An antibody Fv against a dodecin domain-containing protein

The surface this antibody covers on its target, a dodecin domain-containing protein from Rhodopila globiformis, takes in one face of a helix, the loop after it and the neighbouring strands. All structures and outcomes here are computed by a structural model, so they are plausible but have not been checked by experiment.

Target sequence: MAVASVTKITAASADGFDAAVREGLERANKTLRNITGLHVMEQKASVNNGKISEYRVTMEVTFILES

Starting antibody: VH: QVQLVQSGAEVKKPGASVKVSCKASGYTFTKYYMHWVRQAPGQGLEWMGEIFPGDGETNYNEKFKSRVTMTRDTSTSTVYMELSSLRSEDTAVYYCARLARIFGLDLWGQGTTVTVSS VL: DIQMTQSPSSLSASVGDRVTITCRASQGIDNKLAWYQQKPGKAPKLLIYSASKLQTGVPSRFSGSGSGTDFTFTISSLQPEDIATYYCQQAGFDSSTFGQGTKLEIK

Co-folded model of the target and the binder:
């Protein structure tokens, strides 16, 4: 049985929450190995002059540690 | 052998630039972030930034962001750190270090002494 | 910026003593923390990664614990060769910060 580990990452995009999730996963892949899933904890947006300027997600990334 | 070998010591005048190299061998160069960390005489470790050799992505410490440039050459498995507009407080030993453990710099270069004096 | 505060700044202990060094992050960093040993004139050496994982080849008297903001590094029985400066490091995805270091001496 492999042991799953979890770590948090925050990512942002001007193009939507889906894009922010993809940015976060892309970054996590450069440091972690064997990512199996993610859990979006928060979705926040910055607003300027009545328009959304940035989509931000905080998510937990699950990955498998190999010994 | 898995190792990081850095270029030799440098003596510079204030206002000059220095470019330090770090050649990796014995592992897949493009797979792991490379970090740069410096240490002034008698002082602690100071993180300068990182580069991902696979695509050249960089993240810099805000303190150095206007003066530092990190690059890599995948054909020679070498990372470079260039620091411009040198000041006397930039006198330090500069280390490259590989991030291959999850949240741990497991392989360090031997260090490059840069001395900035008039 | 995440600040890392190490305590104590210096420490004297006898061979065989249990030594404890702490590191506190200004905000939660999960287990994104490493511990390093540095001897004079040498590059730092990784001892502990991911807050509690022992690096290959490091003696089992070294250990780390903690998560979030409060982290502890322990030498269970101090040896003469453990004289060094010890650093913690938060290893974030976009940035990193070292603690100021703890200089360990033998009485």
């Amino acid at each position: 049985m492999a042991v799953a580990s979890v770590t948090k990452i925050t990512a942002a995009s001007a193009d939507g929450f889906d894009a922010a999730v993809r940015e976060g996963l892309e970054r996590a892949n450069k440091t972690l190995r064997n990512i199996t899933g993610l859990h979006v904890m928060e979705q926040k947006a910055s607003v300027n002059n009545g328009k959304i300027s940035e989509y931000r997600v905080t998510m937990e990334v699950t990955f498998i540690l190999e010994s | 052998q898995v190792q990081l070998v850095q270029s030799g010591a440098e003596v510079k005048k204030p206002g000059a630039s220095v470019k330090v190299s770090c050649k990796a061998s014995g592992y897949t160069f493009t797979k792991y972030y490379m970090h740069w960390v410096r240490q002034a005489p008698g002082q602690g470790l100071e993180w300068m930034g990182e580069i991902f050799p696979g695509d050249g992505e960089t993240n810099y410490n805000e303190k150095f962001k206007s003066r530092v440039t990190m690059t890599r050459d995948t054909s020679t498995s070498t990372v470079y750190m260039e620091l411009s507009s040198l000041r006397s407080e930039d006198t330090a030993v500069y280390y490259c270090a590989r991030l291959a453990r999850i949240f741990g710099l497991d392989l360090w270069g031997q260090g490059t002494t840069v001395t900035v004096s008039s | 910026d995440i600040q890392m505060t190490q305590s104590p700044s210096s420490l004297s202990a006898s061979v065989g003593d249990r030594v404890t060094i702490t590191c506190r992050a200004s905000q939660g960093i999960d287990n994104k923390l490493a511990w390093y040993q540095q001897k004079p004139g040498k590059a730092p050496k990784l001892l502990i990664y991911s807050a509690s994982k022992l690096q290959t080849g490091v003696p089992s008297r070294f250990s780390g614990s903690g998560s979030g903001t409060d982290f502890t590094f322990t030498i269970s029985s101090l040896q003469p060769e453990d004289i060094a400066t010890y650093y913690c490091q938060q290893a974030g995805f976009d940035s990193s910060t070292f603690g100021q270091g703890t200089k360990l001496e033998i009485k």

Numbering runs sequentially along each chain. Antibody residues are marked VH or VL, and unmarked residues belong to the target. Each mutant is made from, and compared with, the incumbent, meaning the best design so far.

What happens when VH F103L is paired with VL D94E? VH Phe103 grazes Thr7, Thr31 and Leu32, while VL Asp94 forms a salt bridge with Arg27. The mutant comes out behind in the prediction, with no reliable pose. Both swaps are conservative, but a smaller hydrophobic group or a longer acid could each disturb the fit.

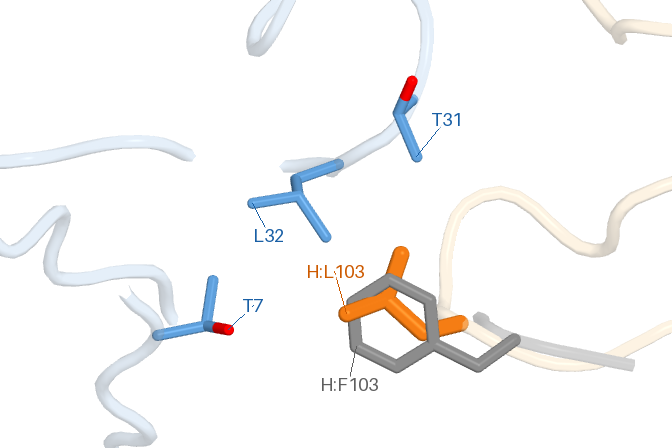
VH F103L near Thr7, Thr31 and Leu32, with the old side chain gray, the new one orange and target residues blue. These views use one predicted model apiece and draw its polar contacts as dashes; the discussion ignores those that don't recur across predictions.

How does VH N59Y fare, where the asparagine in CDR-H2 has no consistent contact with the target? It is predicted to strengthen binding and becomes the incumbent. The tyrosine lies against Arg27, probably because its ring reaches a surface that asparagine cannot. Elsewhere, the backbone of VH Ala100 gains a hydrogen bond to Arg33, VH Ile102 reaches Leu65, and VH Lys31 no longer sits near the like charge of Arg33.

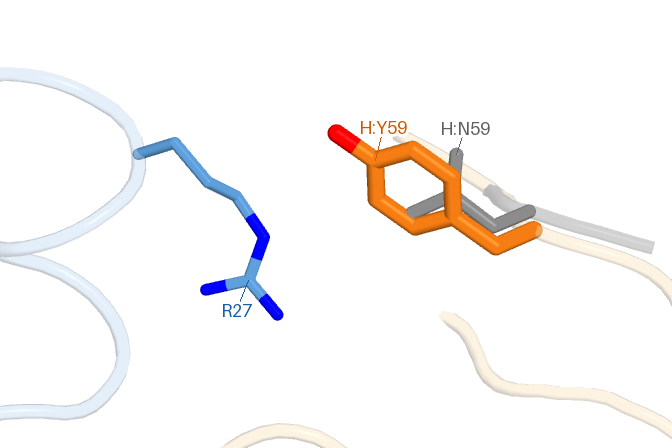
VH N59Y beside Arg27.

What follows from VH Y33D with VH F52L, given that both original rings rest against Lys30? The modelled interface deteriorates sharply, and no placement is trustworthy. An acid might seem suited to this basic helix face, but losing two rings at once may remove too much packing. The mutations' separate effects are unknown.

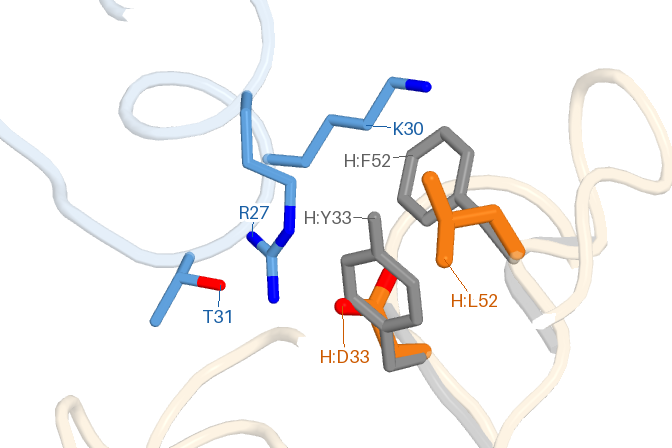
VH Y33D and VH F52L overlaid on the incumbent's pose, with Arg27, Lys30 and Thr31.

What does VH R101Q do, when this CDR-H3 arginine only brushes Arg33? It is predicted to weaken binding greatly, leaving no dependable pose. The contacts do not explain this, though the arginine may help shape its own loop.

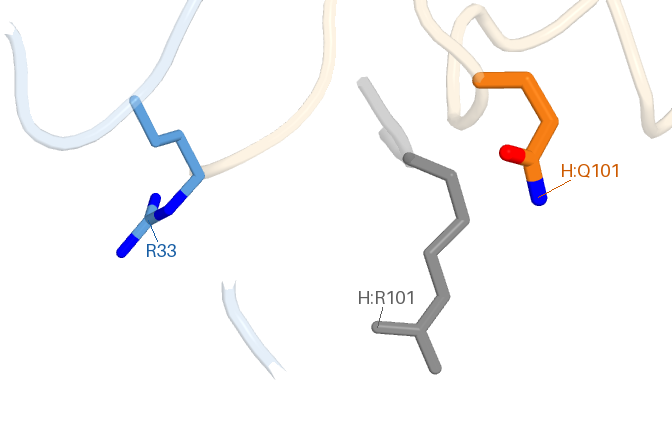
VH R101Q near Arg33.

How about VH I102S together with VL F93Y? VH Ile102 lies against Leu32, Phe63 and Leu65, and VL Phe93 against Thr7, Ile9, Arg27, Thr31 and Leu32. The mutant falls far behind in the prediction and has no credible pose. Each mutation brings a hydroxyl into a largely nonpolar contact, and serine also removes bulk, so either could be responsible.

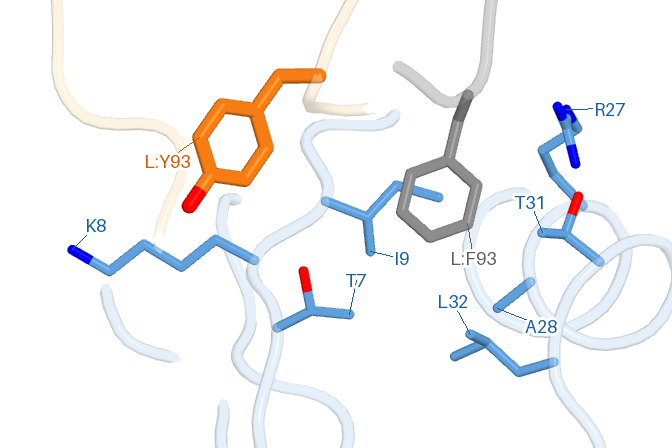
VL F93Y overlaid on the incumbent's pose, among Thr7, Ile9, Arg27, Thr31 and Leu32.

What comes of VL N31Q, in CDR-L1, where the asparagine only skims Thr7 and Leu65? The modelled interface improves, and this mutation is carried forward alongside VH N59Y. Glutamine hydrogen-bonds to Thr7 and the backbone of Val6, while VL Lys32 now also presses against Thr7. One extra methylene seems to bring the amide within reach of the strand.

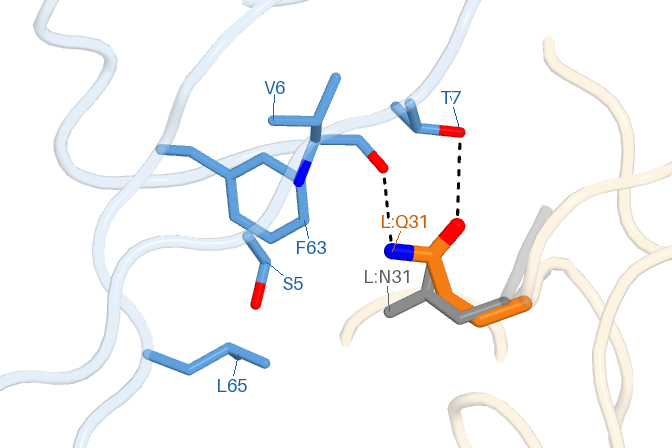
VL N31Q beside Val6, Thr7 and Leu65.

Where does VH F52Y with VL D30A lead? VH Phe52 rests on Lys30, and VL Asp30 sits against Thr7, hydrogen-bonding to it and to the backbone of Lys8. The pair is predicted to destabilize the complex severely, and the pose becomes uncertain. Alanine's side chain cannot make those bonds, which is a plausible cause, although the added hydroxyl on VH may also matter.

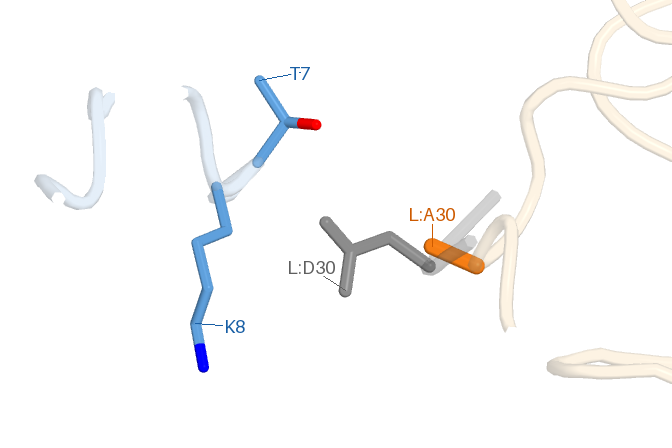
VL D30A next to Thr7 and Lys8.

What is the effect of VH F103M alone, with the phenylalanine now settled against Thr31 and Leu32? The prediction puts it well behind. Methionine keeps only Leu32, and VH Arg101 gains contacts with Thr31, Leu32 and the backbone of Asn29. Meanwhile VH Ile102 loses Phe63, and the hydrogen bonds from VH Ala100 to Arg33 and VL Gln31 to Thr7 disappear. The rigid ring may hold CDR-H3 in an arrangement that a flexible chain cannot.

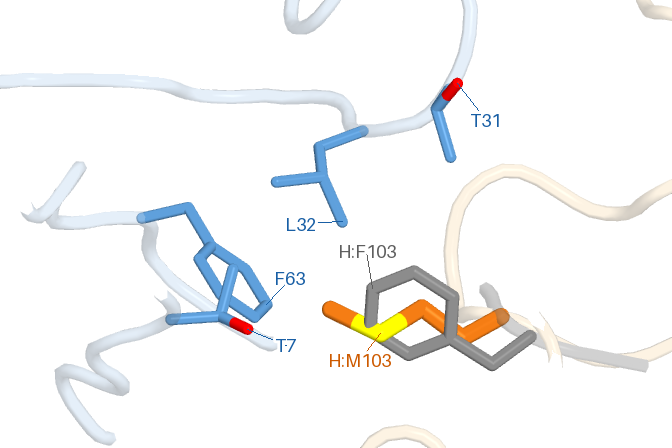
VH F103M with Thr7, Thr31, Leu32 and Phe63.

What about VL F93Q? This CDR-L3 phenylalanine nestles between strand and helix, touching Thr7, Ile9, Arg27, Ala28, Thr31 and Leu32. Predicted binding weakens drastically, with no convincing pose. A polar amide is probably a poor substitute for a ring in this mostly nonpolar hollow.

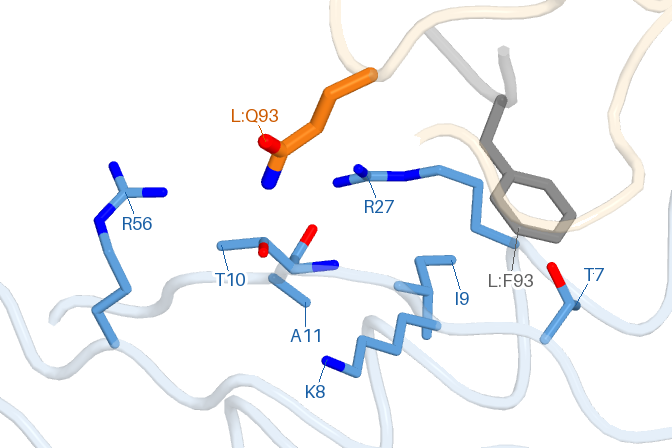
VL F93Q overlaid on the incumbent's pose, near Thr7, Ile9 and Arg27.

And how does VL F93W, a larger ring among those same neighbours, compare? The modelled interface deteriorates greatly. Tryptophan keeps the packing partners, hydrogen-bonds to the backbone of Lys8 and bonds to Arg27 through its own backbone. However, VL Gln31 and VL Lys32 lose their hydrogen bonds to Thr7, VH Ala100 loses its bond to Arg33, and VH Lys31 again approaches that positive charge. The extra bulk may shift the surrounding loops, so the hollow appears to select for size as well as nonpolar character.

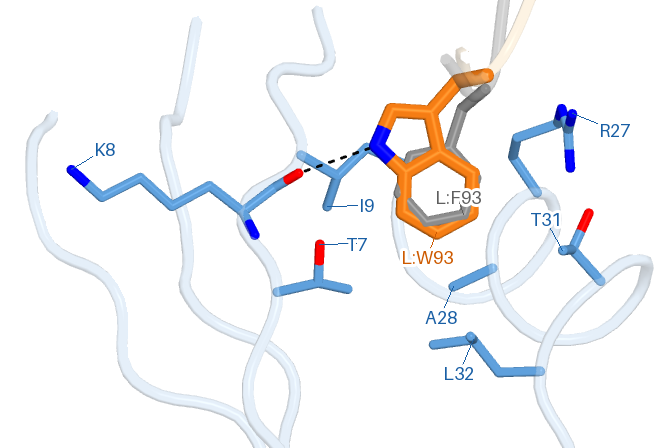
VL F93W among Thr7, Lys8, Ile9, Arg27, Ala28, Thr31 and Leu32.

What results from combining VH F103H and VL K32L? VH Phe103 covers Thr31 and Leu32, while VL Lys32 lies along Thr7 and hydrogen-bonds to it and to the Lys8 backbone. The mutant is predicted to destabilize the complex badly, and its placement is unreliable. Histidine is smaller and more polar than phenylalanine, and leucine has no side-chain donor, so both are suspects.

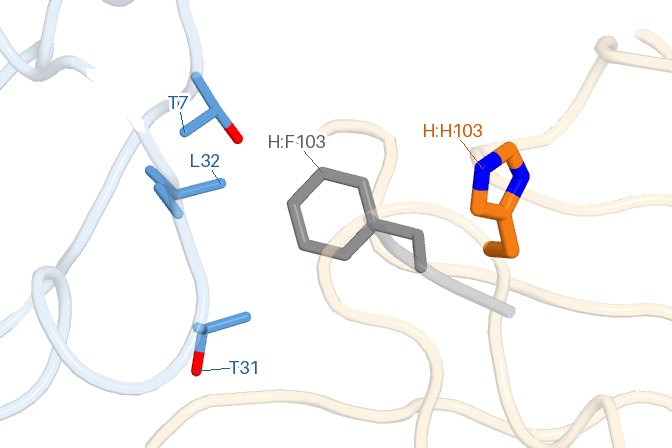
VH F103H near Thr7, Thr31 and Leu32.

How do VH D55Y and VL K32T perform together? VH Asp55 forms a salt bridge with Lys30 but also sits near the like-charged Glu26, and VL Lys32 holds the strand at Thr7 and Lys8. This mutant comes out far behind in the prediction, without a settled pose. Any relief of repulsion is presumably outweighed by losing the salt bridge, the lysine's reach, or both.

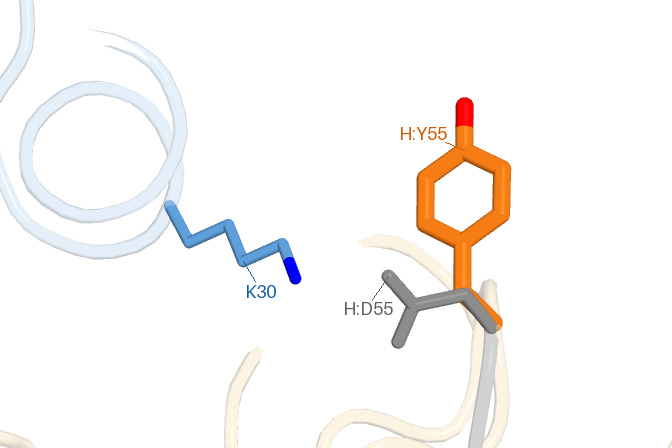
VH D55Y overlaid on the incumbent's pose, beside Lys30.

What does VL D30R do to the position that bonds with Thr7 and the Lys8 backbone? It is predicted to weaken binding severely, and no reliable pose emerges. Arginine is long and donates hydrogen bonds, whereas this strand edge seems to suit a short acceptor.

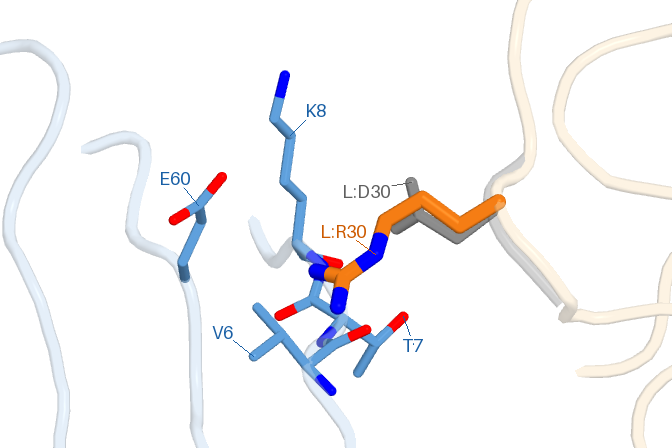
VL D30R overlaid on the incumbent's pose, with Val6, Thr7, Lys8 and Glu60.

What if VH F103L accompanies VL D30Y, replacing the ring against Thr31 and Leu32 and the acid at Thr7 and Lys8? The modelled interface deteriorates steeply, leaving the pose in doubt. The causes cannot be separated, but the result fits the single mutants at both positions, which also favor the original residues.

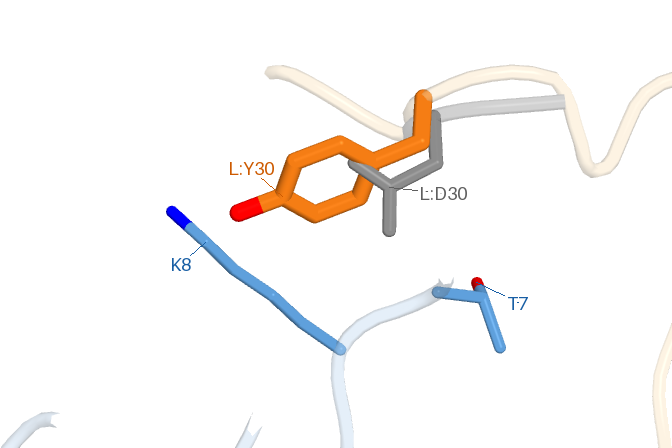
VL D30Y next to Thr7 and Lys8.

How does VH Y33G with VL D94W turn out? In the incumbent, VH Tyr33 rests on Lys30, and VL Asp94 makes only glancing contact with Arg27. The pair is predicted to stabilize the complex, and both mutations are kept. Glycine has no lasting contact, but tryptophan spreads over Ile9, Ala11 and Arg27 and hydrogen-bonds to the Thr10 backbone. VH Tyr59 also gains a hydrogen bond to Lys30, and VH Leu99 meets Thr31. The indole may supply new packing while glycine makes room, though neither is tested alone.

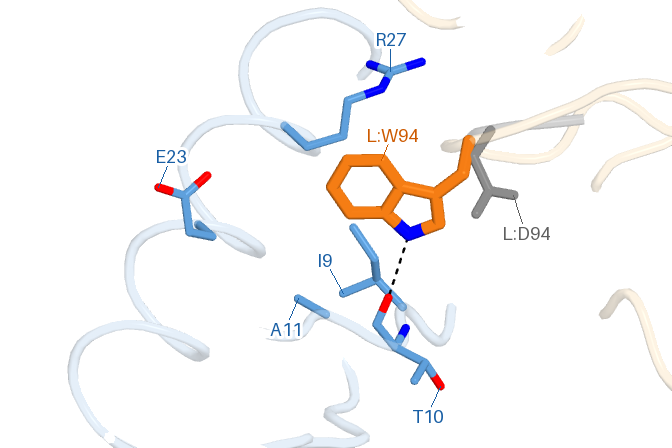
VL D94W with Ile9, Thr10, Ala11, Glu23 and Arg27.

The best design overall thus carries VH Y33G, VH N59Y, VL N31Q and VL D94W. It comes out far ahead of the start in the prediction, and its interface is modelled with confidence.

Final antibody: VH: QVQLVQSGAEVKKPGASVKVSCKASGYTFTKYGMHWVRQAPGQGLEWMGEIFPGDGETYYNEKFKSRVTMTRDTSTSTVYMELSSLRSEDTAVYYCARLARIFGLDLWGQGTTVTVSS VL: DIQMTQSPSSLSASVGDRVTITCRASQGIDQKLAWYQQKPGKAPKLLIYSASKLQTGVPSRFSGSGSGTDFTFTISSLQPEDIATYYCQQAGFWSSTFGQGTKLEIK

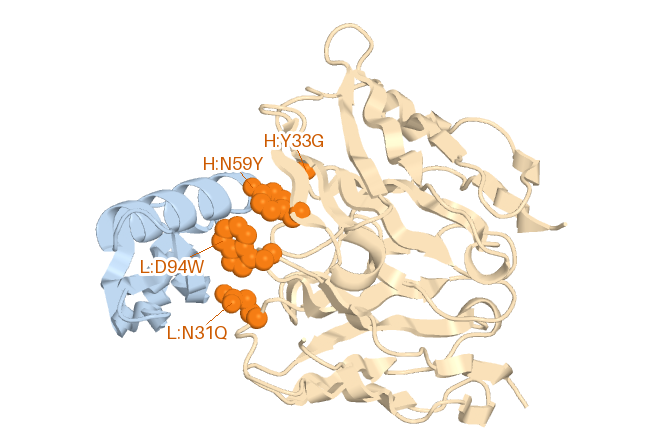
The whole final complex, with the target pale blue, the antibody pale orange and side chains that differ from the start as orange spheres.

For this target, the predictions favor a nonpolar core with precisely placed polar groups around it. Phenylalanine at VL position 93 suits the hollow between Ile9 and the helix, while VH Phe103 and VH Ile102 cover the patch formed by Thr31, Leu32, Phe63 and Leu65. The strand from Val6 to Lys8 takes hydrogen bonds from VL Asp30, VL Gln31 and VL Lys32. On the helix, acids and rings work together in the model: VH Glu50 pairs with Arg27 and VH Asp55 and VH Glu57 with Lys30, while VH Phe52 and VH Tyr59 pack against these long side chains. VL Trp94, alongside VH Gly33, extends the coverage to Ala11.

The predictions argue against making VL Phe93 larger or polar, exchanging VH Phe103 for a flexible chain, reversing the charge of VL Asp30, or replacing VH Arg101 with glutamine. They also disfavor the paired mutations that remove VL Lys32 or VH Ile102. The modelled gains come where a residue with little or no contact grows to reach the target while the established contacts largely stay in place.